# Nanobody substitutions against ribonuclease VapC

The target is ribonuclease VapC from Hyphomicrobiales.

Target sequence: MIGLDTNVLVRLYAADDAAQRRRALDLIEALPDGEHAVVNIVVIVELMWTLRRAYRFDADSLAVVARHLTEHVRLFVPEKDLLREAVHRARETGGDIPDHLIALLNRRHGAAVTYTFDAGVAKAEDFALLRN

Starting nanobody, numbered sequentially: QVQLVETGGGLVQAGGSLRLSCVASGGDFIPILAGWFRQAPGKERDFVAGILVDFRYTYYQDSVKGRFTISRDNAKNTVYLQMNSLKPEDTAVYYCKARAIDVETGRVNGNVWGRGTLVTVSS

Co-folded model of the target and the binder:
């Protein structure tokens, strides 16, 4: 079992460096059957923001990437149930996948609500606006 | 300048089939992430199907799942949408969108759209 950093996933999905993209694909494809590359929630949050902000991925493209992470036979996403739910919420109600992941993870740890100063984010499920 | 061109639209009876094609014009490129969208009269553009080319990963809007198939021809760098069991509610202008590597420059172009092709499904 190996782990993947955000920049490896960026090469795969944004494809901004052909040589590094090929090396990343070869690494994953060379994994023996039943072995996995770990993509943890910290990497996923960083990946989603990087693709959105630096590479101008739109919401549909980010949803494709997120779903692929949960369904690829050689990738292991700890807490992939939260990622699937975050994708579902983003499609149904708007908002960014990382924000939904923040609230879902806090709720899993027993938080009744997640506070934010961002009025747009506060509209999402499990958030509340922190007012001055 | 790379452009996407959709072909294969037209008029078809309900229950019929059409295959849409999406090809590059103005240069060669290798699609990385491609999708089909549609805009029905008076509606906003809506997602239909997507493909991550190198992973052979596809996904579909629920209303078309089982009837539509997105695919890619590696030899031609063409993305297809096979539409079967067509219904009047599938009537729309269909657009291709892609993020792709330009073969000549090696650069990645994000969010390239086609001009659309009209699909009309009569009852």
């Amino acid at each position: 079992m190996i782990g993947l950093d955000t920049n490896v996933l960026v090469r795969l999905y944004a494809a901004d460096d052909a040589a590094q993209r090929r090396r990343a694909l070869d690494l994953i494809e060379a994994l023996p059957d039943g072995e996995h590359a770990v993509v943890n929630i910290v990497v996923i949050v960083e990946l989603m923001w990087t693709l959105r902000r630096a590479y101008r991925f739109d919401a549909d493209s980010l949803a494709v990437v997120a779903r692929h992470l949960t369904e690829h036979v050689r990738l292991f996403v700890p807490e992939k149930d939260l990622l699937r739910e975050a994708v579902h919420r983003a499609r149904e109600t708007g908002g960014d996948i990382p924000d939904h992941l923040i609230a879902l993870l806090n709720r899993r740890h027993g938080a009744a609500v997640t506070y934010t100063f961002d009025a747009g984010v506060a509209k999402a499920e499990d958030f509340a606006l922190l007012r001055n | 300048q790379v452009q996407l061109v959709e072909t294969g639209g037209g008029l078809v009876q309900a229950g019929g089939s059409l295959r849409l094609s999406c090809v590059a014009s103005g240069g060669d490129f290798i699609p990385i992430l491609a999708g089909w969208f549609r805009q029905a009269p008076g509606k906003e553009r809506d997602f239909v199907a997507g493909i991550l080319v190198d992973f052979r990963y596809t996904y579909y809007q629920d209303s078309v799942k089982g009837r539509f198939t997105i695919s890619r021809d590696n030899a031609k760098n063409t993305v297809y949408l096979q539409m079967n069991s067509l219904k009047p509610e599938d009537t729309a202008v269909y657009y291709c969108k892609a993020r792709a590597i330009d073969v000549e420059t090696g650069r990645v172009n994000g969010n390239v759209w086609g001009r659309g092709t009209l699909v009309t499904v009569s009852s």

All structures here are predicted, and each binding outcome is computed from them rather than measured.

## D54G+F55P+R99I+V108A

In the binder's CDR2, D54 forms a salt bridge with target R21, and F55 lies against target L12, Y13, L25, H68 and H72. In CDR3, R99 contacts target F57 and hydrogen-bonds to the target Y55 backbone, while V108 touches target A15.

Together, the substitutions are predicted to be helpful, and this design becomes the template. G54 hydrogen-bonds to target R21 through its backbone, P55 keeps target L12, Y13 and H68, I99 keeps target F57, and A108 meets target Y55. Glycine and proline may favor a turn that fits this surface, although no substitution can be credited individually.

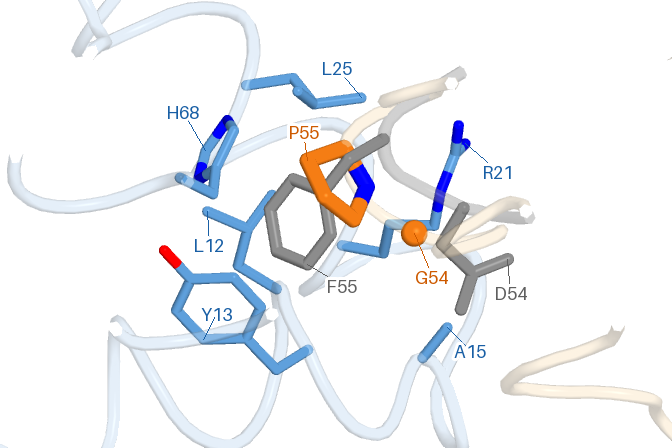
F55P+D54G near target L12, Y13, R21 and H68, with the old binder overlaid on the new pose, old side chains gray, new ones orange and target residues blue. The close-ups each come from a single predicted structure, whose polar contacts are dashed; the text counts only contacts that most of the models share.

## I32V+G54I+I99V+R107M

I32 in CDR1 rests against target A14, Y55 and F57. G54 bonds to target R21, I99 touches target F57, and R107 in CDR3 has no stable partner.

Predicted affinity is much lower, and the binder cannot be placed reliably. The shorter valines may cover target F57 poorly, or isoleucine may resist a backbone shape that glycine allows.

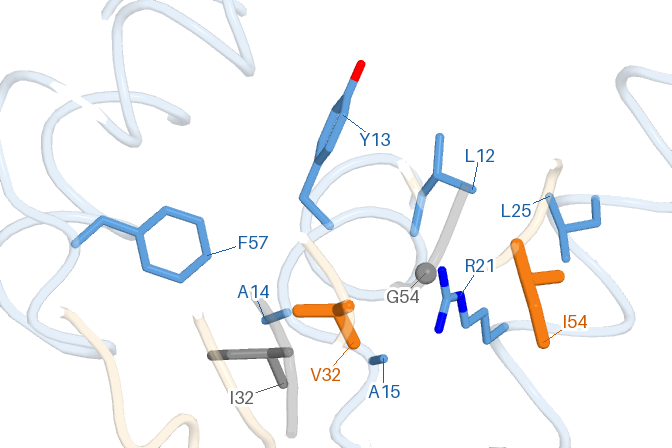
I32V+G54I with target A14, R21 and F57.

## Y59R+R107D

Y59 in CDR2 leans on target V64, whereas binder R107 makes no lasting contact.

The predicted effect is strongly negative, with no well-defined complex. One plausible cause is the exchange of an aromatic ring for a charged group beside a valine, though the charge reversal at 107 may contribute.

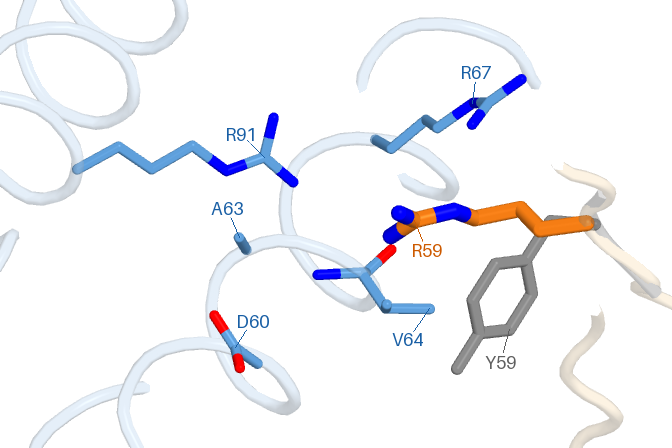
Y59R, overlaid on the template's pose, near target D60, V64 and R67.

## L52Y+I99S

Both original side chains make hydrophobic contacts, L52 in CDR2 with target Y13, V64 and V65, and I99 with target F57.

This pair is predicted to be very harmful, and no dependable binding arrangement emerges. Tyrosine may be too bulky for the leucine's site, while small, polar serine offers little to a phenyl ring.

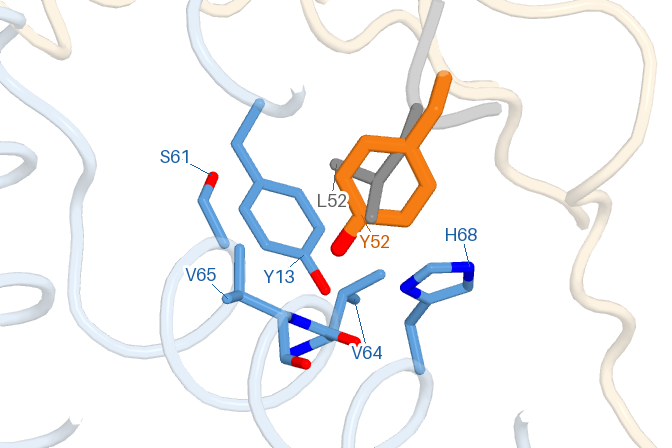
L52Y, overlaid on the template's pose, among target Y13, V64 and V65.

## L33I

L33 in CDR1 contacts target F57 and S61.

Predicted affinity is higher, and L33I joins the template. I33 retains only target S61. Elsewhere, binder R56 gains a salt bridge with target E29, and binder N111 loses its packing against target D58. The local contacts do not explain the gain, but a β-branched side chain might steady the base of CDR1.

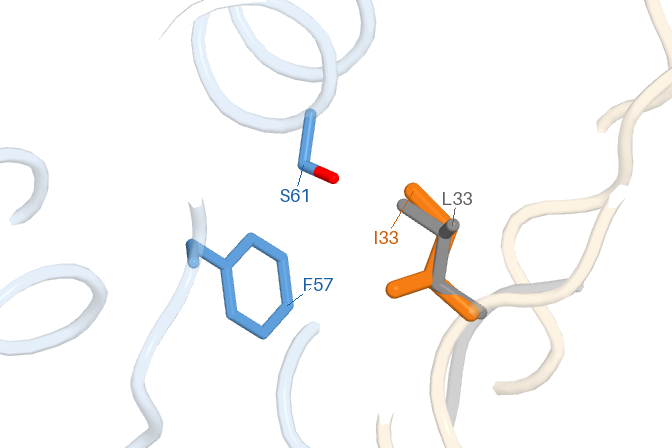
L33I beside target F57 and S61.

## A108V

A108 touches target Y55, and this substitution restores the starting residue.

The change is predicted to be harmless but brings no clear benefit, so the template keeps alanine. V108 reaches target Y55 and R56, while binder N111 loses its hydrogen bond to target D58. Either small hydrophobic residue appears to fit.

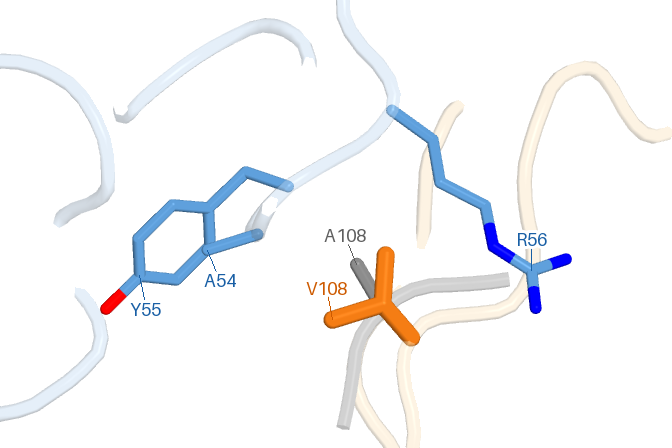
A108V with target A54, Y55 and R56.

## D28N+N109T

D28 in CDR1 has no consistent target contact, and N109 in CDR3 only grazes target R56.

The predicted effect is positive, and both substitutions enter the template. T109 makes a backbone hydrogen bond to target R56, N28 remains unengaged, and the salt bridge from binder R56 to target E29 disappears. Threonine may position the backbone for the new bond, but removing the charge at 28 could also matter.

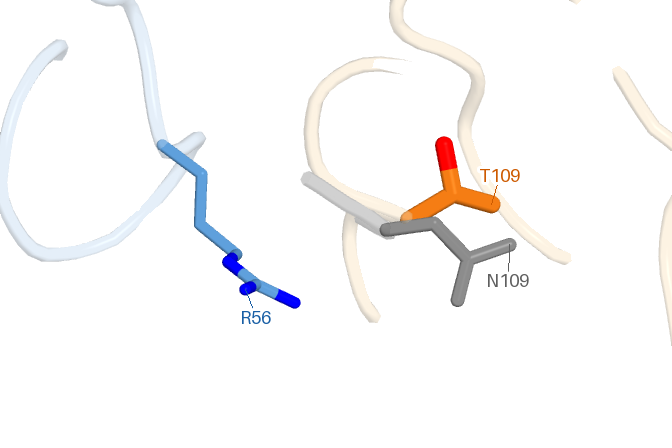
N109T next to target R56.

## I30S+I32L

Within CDR1, I30 has no regular partner on the target, while I32 contacts target A14, Y55 and F57.

Predicted affinity is far lower. The binder shifts, leaving L32 only brushing target Y13 and A14. Binder I101 leaves target Y55, and binder T109 and N111 lose their hydrogen bonds to target R56 and D58. I30 may support the loop from within, so that its replacement disturbs distant contacts.

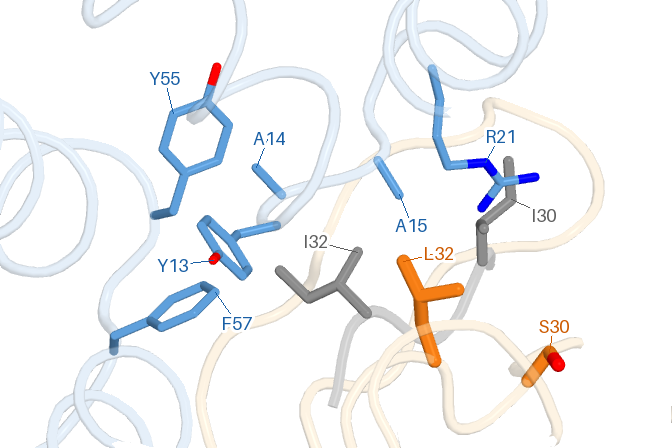
I30S+I32L with target Y13, A14, Y55 and F57.

## F29Y+I32L

Here the change at I32, which touches target A14, Y55 and F57, accompanies one at F29, a CDR1 residue without a stable target contact.

The predicted effect is neutral, and the template stands. L32 keeps the isoleucine's partners, Y29 stays unengaged, and binder I33 gains target V64. Leucine can thus fit at 32, suggesting that the preceding loss stems from I30S, alone or in combination.

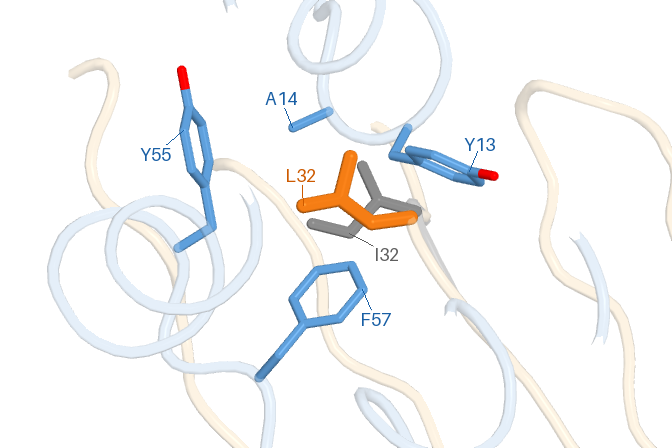
I32L among target Y13, A14, Y55 and F57.

## L52A

Binder L52 sits against target Y13, V64 and V65.

This single substitution is predicted to be highly harmful, and the binder's position becomes uncertain. A methyl group probably cannot span the hydrophobic patch that leucine covers, which points to L52 as an anchor.

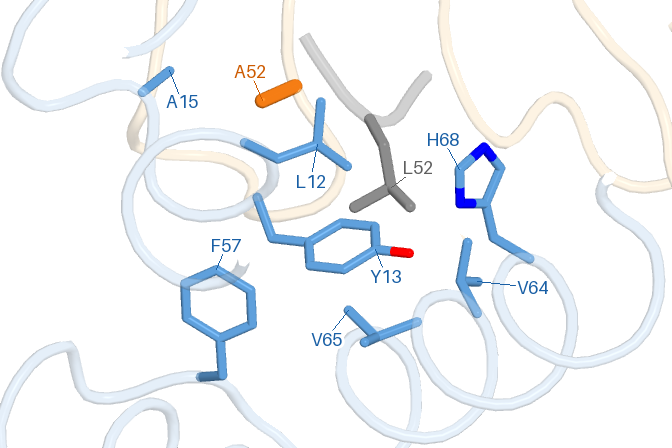
L52A with target Y13, V64, V65 and H68.

## P55V+R56W+A108E+G110E

In CDR2, P55 contacts target L12, Y13 and H68, and R56 lies near the similarly charged target R21. In CDR3, A108 touches target Y55, and G110 skims target R56.

The combination has a large negative predicted effect. V55 keeps the proline's partners, while W56 and E110 find none. E108 hydrogen-bonds to target S61 and the backbone of target Y55, F57 and D58, but brings its negative charge close to that aspartate. The salt bridge from binder K97 to target D58 is lost, as are the contacts of I32 with target Y55 and I99 with target F57. The glutamate may displace interactions worth more than those it adds.

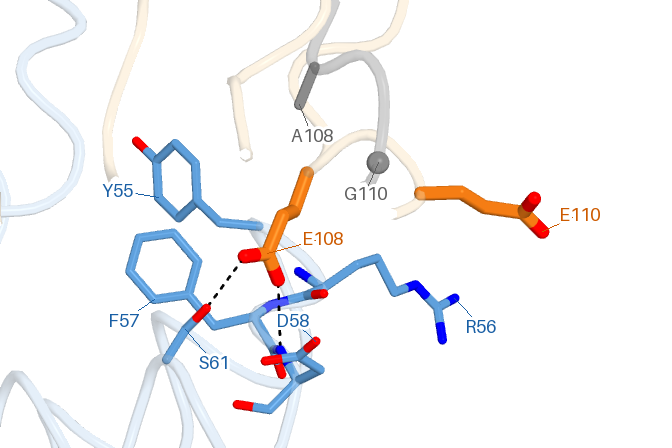
A108E+G110E near target Y55, R56, F57, D58 and S61, with the old binder overlaid on the new pose.

## R107E

Binder R107 has no persistent contact with the target.

Predicted affinity is essentially unchanged, and the template retains arginine. E107 is likewise unengaged, so charge here seems unimportant. By inference, the earlier losses involving R107M and R107D more likely arise from the accompanying substitutions.

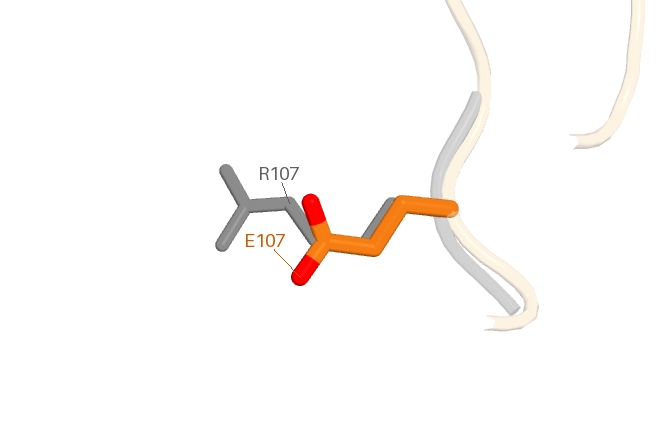
R107E, with no target residue near enough to be drawn.

## L52N+P55R+I101L+A108D

L52 contacts target Y13, V64 and V65, and P55 contacts target L12, Y13 and H68. In CDR3, I101 lies against target D16 and Y55, and A108 touches the same tyrosine.

These substitutions are predicted to be severely harmful, and no credible complex results. Placing polar or charged groups on largely hydrophobic surfaces is a likely cause. L52N is a particular suspect, given the sensitivity of that position to alanine.

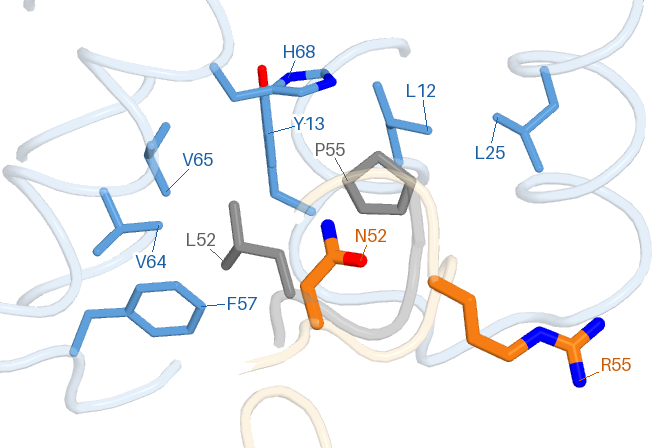
L52N+P55R, overlaid on the template's pose, with target L12, Y13, V64, V65 and H68.

## I32Y+Y59V+A108Y+T109E

I32 meets target A14, Y55 and F57, Y59 meets target V64, and A108 meets target Y55. T109 provides the backbone hydrogen bond to target R56.

Predicted affinity is sharply lower, with no settled orientation for the binder. The new tyrosines may crowd the region around target Y55, and valine at 59 may fall short of its partner, but these effects cannot be separated.

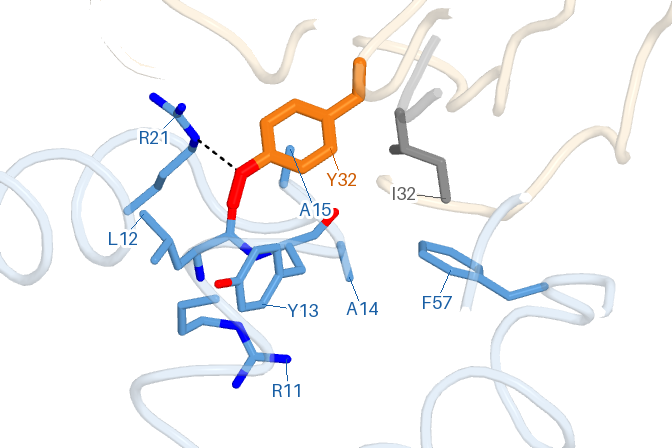
I32Y near target Y13, A14, A15 and F57.

## I32L+R56G+D102N+N111A

I32 contacts target A14, Y55 and F57, and binder R56 sits near target R21. In CDR3, D102 lacks a stable partner, and N111 hydrogen-bonds to target D58.

The set is predicted to be harmless, with no clear gain, and is not adopted. L32 preserves the contacts at its position, G56 and N102 are unengaged, and A111 scarcely reaches target D58. Binder I33 gains target V64, and L52 gains target H68. The lost hydrogen bond may be dispensable, or offset by added packing and reduced repulsion.

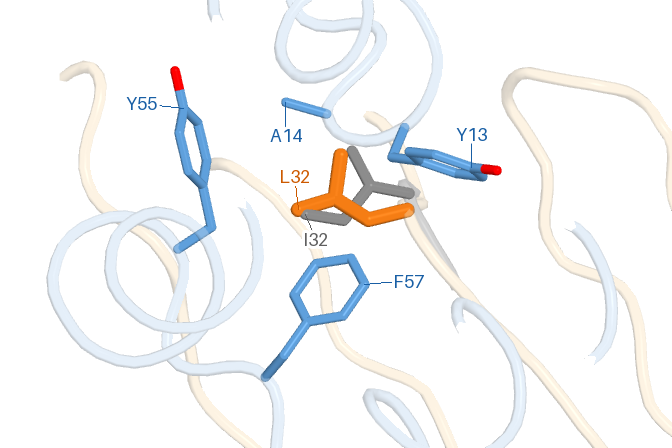
I32L beside target Y13, A14, Y55 and F57.

## D28N+L33I+D54G+F55P+R99I+V108A+N109T

The best design is the template established by D28N+N109T, and its predicted affinity is much higher than that of the starting nanobody.

Final sequence: QVQLVETGGGLVQAGGSLRLSCVASGGNFIPIIAGWFRQAPGKERDFVAGILVGPRYTYYQDSVKGRFTISRDNAKNTVYLQMNSLKPEDTAVYYCKAIAIDVETGRATGNVWGRGTLVTVSS

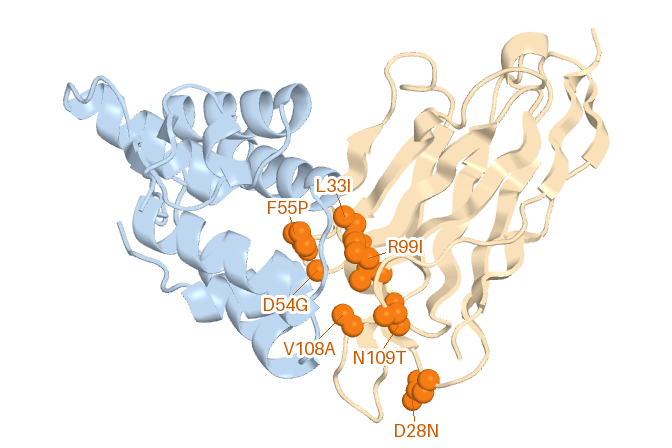
The final complex, with the target pale blue, the binder pale orange and side chains that differ from the start as orange spheres.

The predictions favor a binder that covers this target's hydrophobic surface with closely fitted side chains. The clearest case is leucine at 52, against target Y13, V64 and V65. Around target Y55 and F57, they favor isoleucine or leucine at 32 and alanine or valine at 108, alongside I99 and I101. Isoleucine is preferred over leucine at 33. Evidence from combined substitutions also supports G54 and P55 near target R21 and Y13, Y59 on target V64, and retaining I30.

Polar contacts complete the modelled interface, joining binder Y57 to target R67 and E71, K97 to target D58, and T109 to target R56, although none is tested alone. Binder position 107 accepts either charge. The predictions argue against shrinking L52 and, less directly, against bulky aromatics at 32, 52 or 108, polar replacements at hydrophobic contacts, and an acidic residue at 108 near target D58.